Designing a minibinder for a gamma-glutamylcyclotransferase family protein

Target sequence, from a Syntrophomonadaceae bacterium: MGELVFVYGTLMREQGNHRRFFQGNPEVEFVDEGVVEGLGLYKVAAGYPGAVREKGAFTRGEVFRVSRRVLRSLDLLEDEGDLYIRRKTQVRLQSGAMVEAWVYLWNRKPDPKTRVSEHEQPWCSSSPTGKRIL

Starting binder, 72 residues: MDESLRELAEAIRALKKNPRAFERNYESYARFLSDEEIRFLRQRIREAIEKGDDELIYRYAKLFIIVALMRQ

The two are predicted to dock like this:
């Protein structure tokens, strides 16, 4: 009855866009925490991360079930087809199950200096100055 | 595609063409956001305008529009 989406940035619980779009929304259900292998995570802009395919890396995040309406609104939020590309991928859930979910992959070459190491994940929106960016 | 999504897509296309106009036109969206959300997002937009950073204006204004229209 809905689409699975894996999020690794501002839509995760306790992050700014979760409060704006997901929290209290009957069209959205939290499923589990999860990991996507083969994705490297980068601070691609102020307040946003982006994941790219990267052998040997992984990205931690969360899986939500969302309506098609919500999924379409995420496409607009992420400028899908330009800034991010939405793709199906396999997610290993904290429960141990493997599920297929949509993921927004960064559609640019990231700066290696902005890489978020695996041990620093999940991503957090804190700026170096402590100022909330989103 | 339902009507709210069409309206949203059209609003975002217009925003991309002229991000700076949002600061003069945000009020029709504001009733769907909390006072805290409005203060936060408008502060970020004003800072981006001062920097001359149209892409950053677009990003924050887009959040405002999407939140408002999806709550409508």
């Amino acid at each position: 009855m809905g689409e699975l989406v894996f999020v690794y940035g501002t839509l995760m619980r306790e992050q700014g866009n979760h409060r704006r779009f997901f929290q209290g929304n009957p069209e959205v259900e939290f499923v589990d925490e999860g990991v996507v292998e083969g994705l490297g995570l980068y601070k691609v802009a102020a307040g946003y991360p982006g994941a790219v395919r990267e052998k040997g890396a992984f990205t931690r995040g969360e899986v939500f079930r969302v309506s098609r309406r919500v999924l379409r609104s995420l496409d607009l939020l992420e400028d899908e087809g330009d800034l991010y590309i939405r793709r199906k991928t396999q997610v290993r859930l904290q429960s141990g199950a493997m599920v297929e979910a949509w993921v927004y992959l960064w559609n640019r070459k990231p700066d290696p200096k902005t890489r978020v190491s695996e041990h620093e994940q999940p991503w957090c929106s804190s700026s170096p100055t402590g100022k909330r960016i989103l | 595609m339902d009507e709210s999504l069409r309206e949203l897509a059209e609003a975002i296309r217009a925003l991309k063409k002229n991000p700076r106009a949002f600061e003069r036109n945000y009020e029709s969206y504001a009733r769907f956001l909390s006072d805290e959300e409005i203060r936060f997002l408008r502060q970020r937009i004003r800072e981006a305008i001062e920097k001359g950073d149209d892409e950053l204006i677009y990003r924050y204004a887009k959040l405002f529009i999407i939140v408002a229209l999806m709550r409508q």

The site on the target combines hydrophobic F21, L76 and L77 with charged R20, R69, R72 and D79, and takes in the C-terminal tail, K131 to L134. The binder meets it mainly with helix 4, supported by helices 1 and 3.

All structures and shifts in binding described here are computed predictions, not measurements. Each variant is built on, and compared with, the parent sequence, meaning the best design so far.

1. Problem: In binder helix 4, K62 forms a salt bridge with target D79 and hydrogen bonds to the backbone of target L76 and L77, while V67 rests on target R20 and F21. Could you check whether K62E with V67T gives the target a stronger predicted partner? Solution: No, a far weaker one is predicted. The variant cannot be placed reliably. Repulsion between E62 and target D79 is a plausible cause, though V67T may contribute.

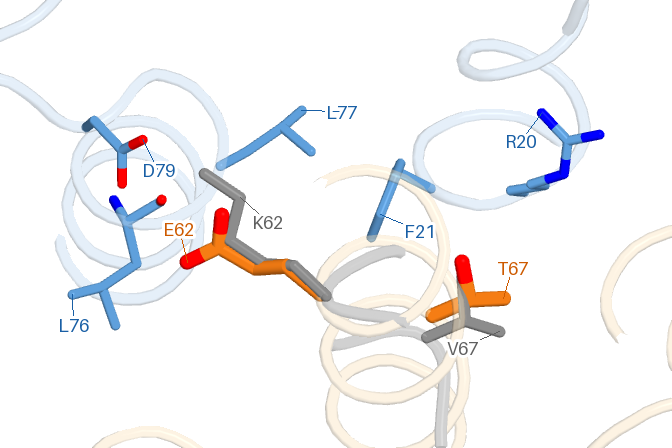
K62E and V67T laid onto the parent's pose near target R20, F21 and D79, with old side chains gray, new ones orange and target residues blue. Only one of the repeated predictions is pictured each time, with dashes for its possible hydrogen bonds; some don't hold up in repeat predictions, and the text doesn't count them.

2. Problem: In binder helix 3, F40 lies against target R132 and L134, and E47 pairs with target K131; in helix 4, R71 hydrogen bonds to the target R20 backbone. Explain whether the F40A, E47S, R71M variant gains or loses predicted affinity. Solution: It loses predicted affinity. A40 and S47 make no lasting contact, and M71 only grazes target R20 and F21. A looser hold on the tail may be responsible.

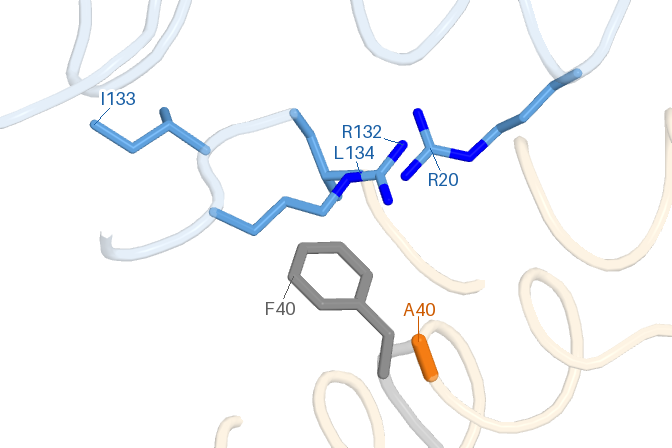
F40A beside target R20, R132, I133 and L134.

3. Problem: At the end of binder helix 4, M70 touches target R69 and S73, and R71 bonds to the target R20 backbone. How would M70R with R71E change modelled engagement? Solution: Modelled engagement weakens greatly, and no dependable pose emerges. Placing arginine beside target R69 may be unfavorable, but the two changes cannot be separated.

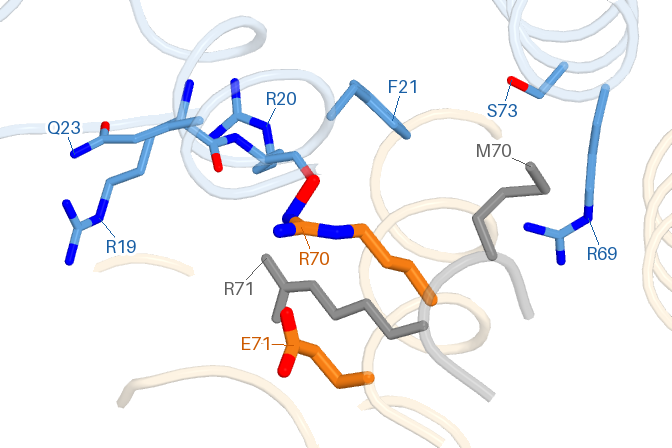
M70R and R71E near target R20, F21, R69 and S73.

4. Problem: Binder L63, in helix 4, sits against target F21. Would the L63K variant be expected to bind less well than the parent sequence? Solution: Yes, it is expected to bind far less well. There is no trustworthy pose to inspect, but burying a charge against an aromatic ring in a hydrophobic patch is probably costly.

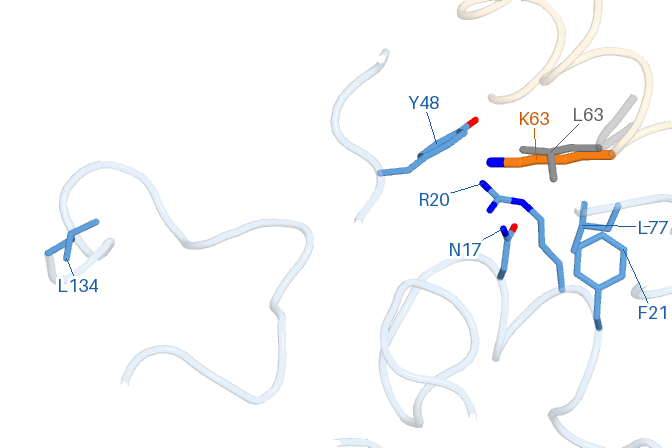
L63K among target N17, R20, F21 and L77.

5. Problem: Binder L63 again starts against target F21. Does L63H give the target a stronger predicted partner? Solution: No, the prediction is a much weaker one. H63 hydrogen bonds to target N17 and touches target L77, while other binder residues lose contacts with target S73, L76 and I133. The polar bond apparently cannot replace leucine's hydrophobic fit.

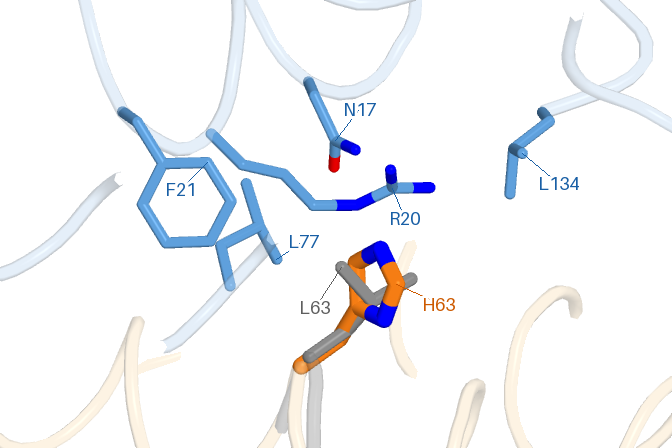
L63H among target N17, F21 and L77.

6. Problem: Binder L69, in helix 4, only brushes target R69. Explain whether the L69Y variant gains or loses computed affinity. Solution: It gains computed affinity and becomes the parent sequence. Y69 settles against target R69, and binder M70 shifts its packing from that arginine to target F21. The broad ring likely offers arginine a better surface to lie on.

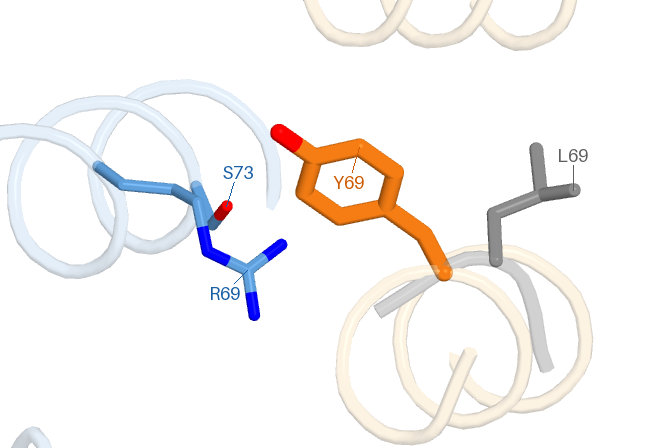
L69Y beside target R69 and S73.

7. Problem: Binder E36, in helix 3, pairs with target R132; binder L63 touches target F21; and the binder's terminal Q72 has no stable contact. How would E36D, L63F and Q72R change predicted engagement? Solution: Predicted engagement weakens sharply. Binder D36 and R72 hold nothing steadily, while F63 meets target H18, F21 and L77. The shorter acid may fall short of its partner, and the ring may crowd the site.

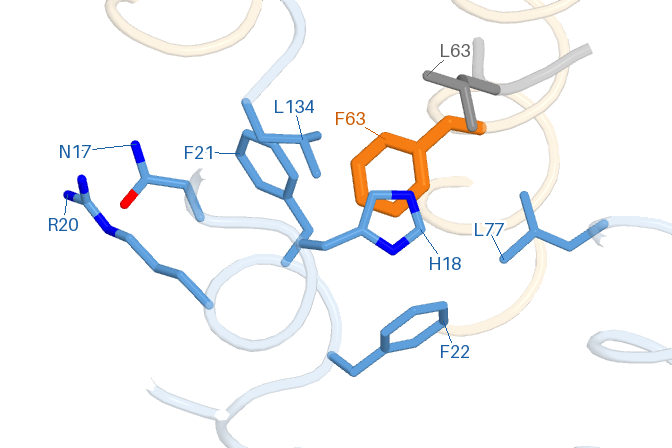
L63F among target H18, F21 and L77.

8. Problem: Binder Y60, in helix 4, hydrogen bonds to the target I133 backbone and leans on target L134. Would the Y60W variant be predicted to bind less well? Solution: Yes, weaker binding is predicted. W60 finds no lasting contact, and binder R44 loses its bond to the target R132 backbone. In this parent, the larger ring seems to unsettle the tail.

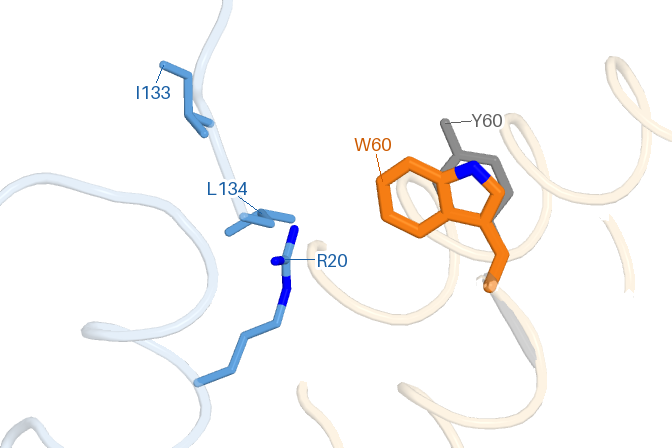
Y60W near target R20, I133 and L134.

9. Problem: Binder Y69 lies against target R69. Could you check whether Y69R makes a stronger predicted partner? Solution: No, it is predicted to be far weaker. The new arginine has no stable target contact, probably because an aromatic surface has given way to a charge that target R69 repels.

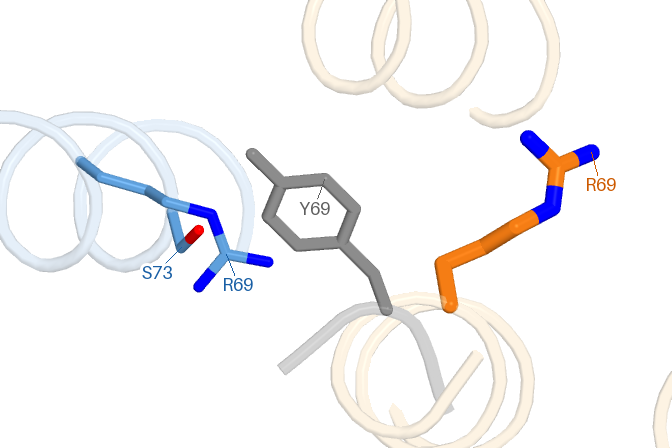
Binder Y69R beside target R69 and S73.

10. Problem: In helix 1 of the current parent, L5 touches target R72 and I12 has no persistent contact. Explain whether the L5Y, I12V variant gains or loses predicted affinity. Solution: It gains predicted affinity, and both changes carry forward. Y5 spans target R72 and L76, while V12 skims target L76. Tyrosine's longer reach may explain the gain, although neither change is tested alone.

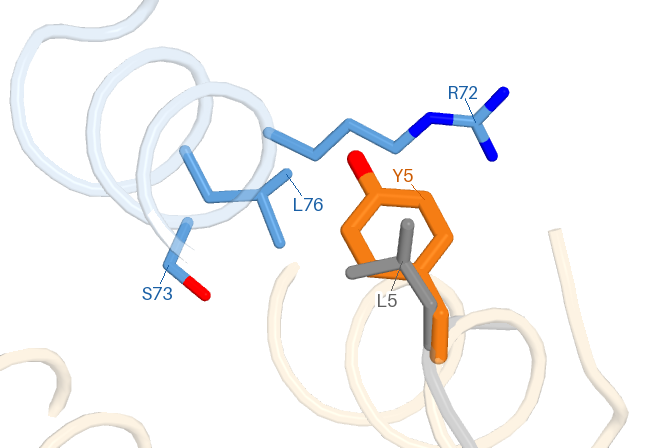
L5Y beside target R72, S73 and L76.

11. Problem: Binder D2, in the N-terminal loop, now has no regular target contact. How would D2E change modelled engagement? Solution: It weakens modelled engagement. E2 gains a salt bridge with target R72, but binder F40, R44 and E47 each lose a tail contact. Those losses may outweigh the bridge; why they occur is unclear.

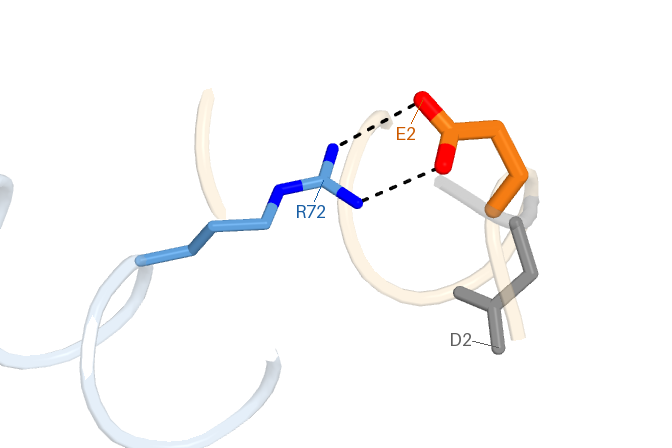
D2E beside target R72.

12. Problem: Binder A9, in helix 1, touches target L76; binder L63 meets target F21; and binder R71 bonds to the target R20 backbone. Would the A9R, L63I, R71N variant be expected to bind less well? Solution: No, it is expected to bind better, and it becomes the parent sequence. R9 and I63 keep the same partners, N71 lets go, and binder E37 gains packing and a salt bridge with target R20. That pairing, with aliphatic character preserved at 63, may help, but no single change can be credited.

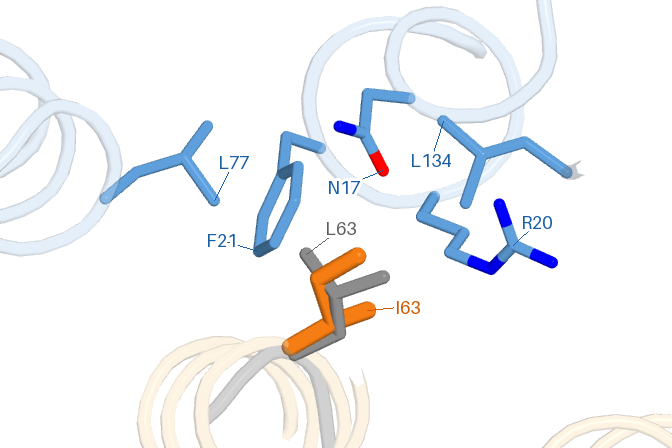
L63I among target R20, F21 and L77.

13. Problem: Binder R9 rests on target L76, and binder Y58, in helix 4, touches and hydrogen bonds to target D79. Does R9E with Y58D give the target a stronger predicted partner? Solution: No, a weaker one is predicted. E9 scarcely reaches target L76, D58 sits near target D79, and binder K62 loses its bridge to that aspartate. Repulsion between the acids plausibly outweighs new salt bridges elsewhere.

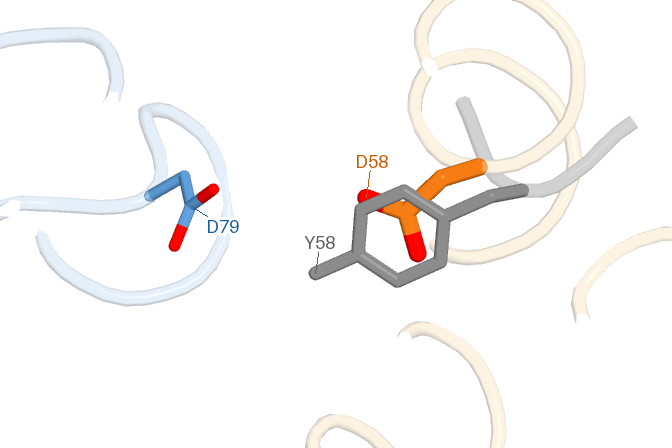
Y58D beside target D79.

14. Problem: Binder L8, in helix 1, presses against target L76. Explain whether the L8R variant gains or loses computed affinity. Solution: Computed affinity falls steeply. R8 still reaches target L76, but binder E37, K62 and M70 lose packing contacts. A long, charged side chain here may disturb how the helices sit.

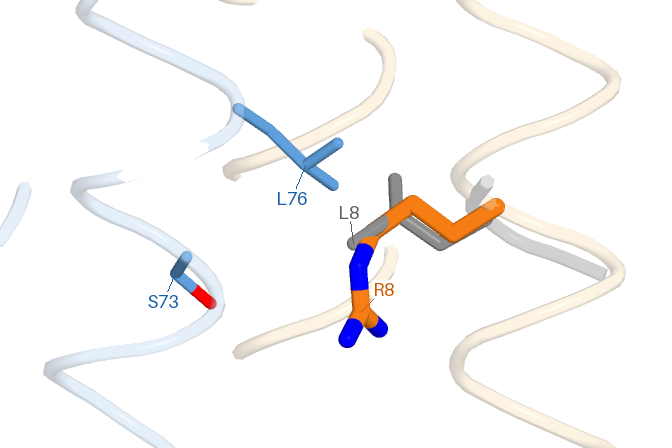
L8R beside target S73 and L76.

15. Problem: Along binder helix 4, I63 touches target F21, I66 touches target F21, L76 and L77, and Y69 makes a backbone hydrogen bond to target R69. How would I63F, I66V and Y69E change predicted engagement? Solution: Predicted engagement weakens greatly. F63 trades target F21 for target N17, R20, L77 and L134; V66 misses target L76; and E69 keeps the backbone bond. A poorer hydrophobic fit is likely, and losing the ring at binder position 69 may add to it.

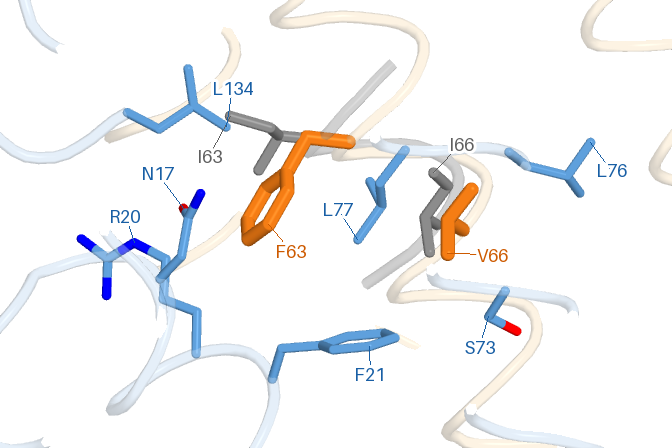
I63F and I66V among target N17, R20, F21, L76 and L77.

16. Problem: Binder F40 lies along target R132 to L134, binder R44 bonds to the target R132 backbone near the like-charged target K131, and binder R59 touches target Y48. Would the F40Y, R44I, R59I variant be predicted to bind less well? Solution: Yes, far weaker binding is predicted. Y40 meets target K131 and R132 and takes over the backbone bond, but I44 and I59 disengage and binder E47 loses its salt bridge. Isoleucine probably lacks the reach of the arginines.

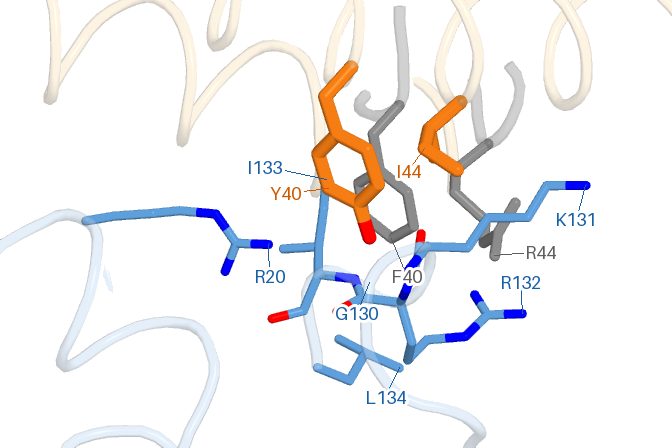
F40Y and R44I near target K131, R132, I133 and L134.

17. Problem: Binder D2 and V12 lightly touch target R72 and L76, respectively, while binder Y60 holds target I133 and L134. Could you check whether D2G, V12S and Y60F make a stronger predicted partner? Solution: No, a much weaker one is predicted. G2 has no firm contact, S12 still skims target L76, and F60 keeps target L134 without the bond to target I133. Binder Y58 also leaves target D79. The missing hydroxyl at 60 or a less stable helix 1 could contribute.

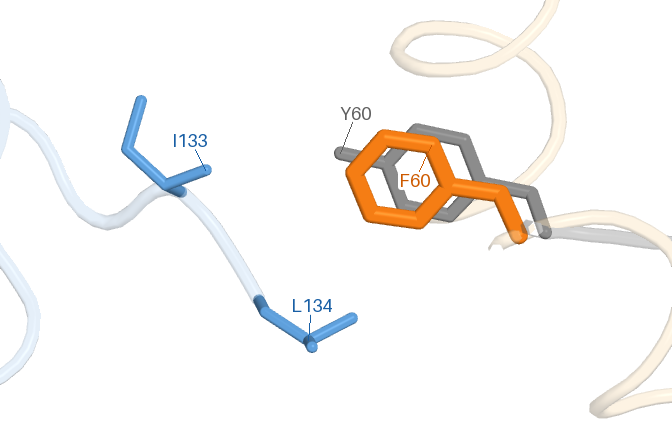
Y60F beside target I133 and L134.

18. Problem: Binder F40 nestles against target R132, I133 and L134. Explain whether F40Y alone gains or loses predicted affinity. Solution: It loses predicted affinity. Y40 exchanges that packing for a hydrogen bond to the target I133 backbone, and binder R44 and E47 lose their bonds to the tail. The added hydroxyl seems to draw the tail into a poorer arrangement.

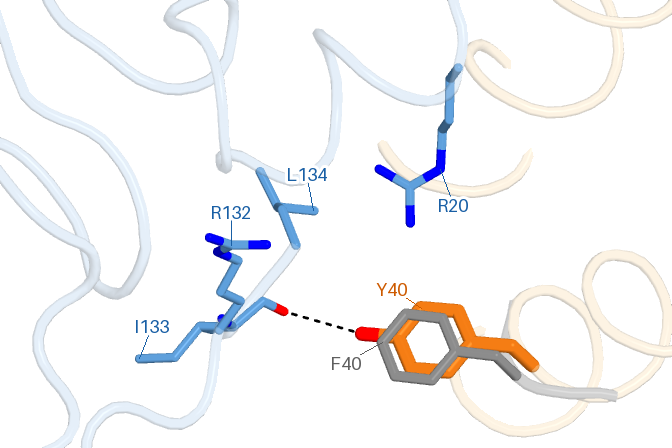
F40Y near target R132, I133 and L134.

19. Problem: Binder Y60 holds target I133 and L134, and binder V67 lies on target R20 and F21. How would Y60W with V67A change modelled engagement? Solution: Modelled engagement is about unchanged, so the parent sequence stays. W60 retains target L134 but not the backbone bond, and A67 keeps valine's partners. Unlike in variant 8, tryptophan reaches the tail, perhaps because of V67A or the different parent.

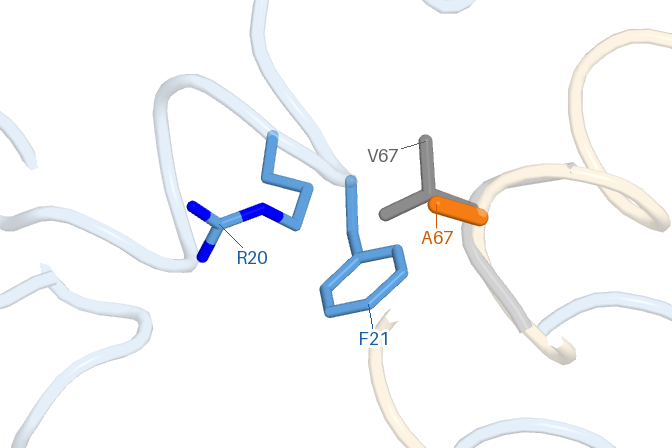
V67A beside target R20 and F21.

The best design is variant 12, carrying L5Y, A9R, I12V, L63I, L69Y and R71N. It is predicted to bind far better than the start, with a confidently modelled interface.

Final sequence: MDESYRELREAVRALKKNPRAFERNYESYARFLSDEEIRFLRQRIREAIEKGDDELIYRYAKIFIIVAYMNQ

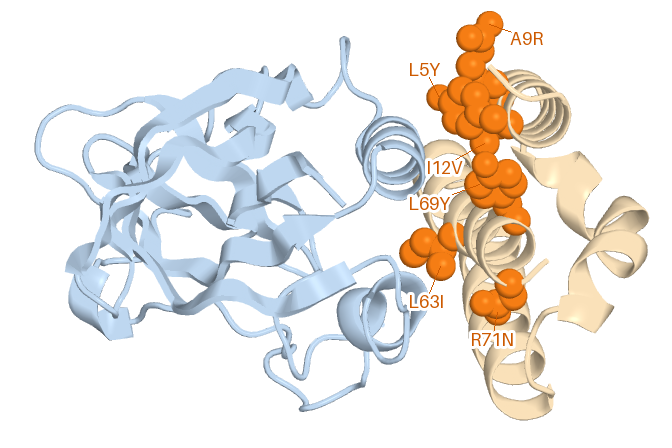
The final complex, with the target pale blue, the binder pale orange and side chains that differ from the start as orange spheres.

The predictions favor a binder that covers target F21, L76 and L77 with medium-sized aliphatic side chains: leucine at 8, leucine or isoleucine at 63, and isoleucine at 66. At the rim, they favor tyrosine against target arginines, on its own at binder position 69 and together with I12V at position 5. The best design also keeps binder Y58 and K62 on target D79, binder E37 on target R20, and binder F40, R44, E47 and Y60 on the target's tail.

The predictions disfavor positive charge at binder positions 8, 63 and 69, histidine at 63, tyrosine at 40 and glutamate at 2. Combined changes also suggest avoiding phenylalanine at 63 and acids facing target D79. A new hydrogen bond or salt bridge is not expected to help when it costs the hydrophobic fit or the hold on the tail.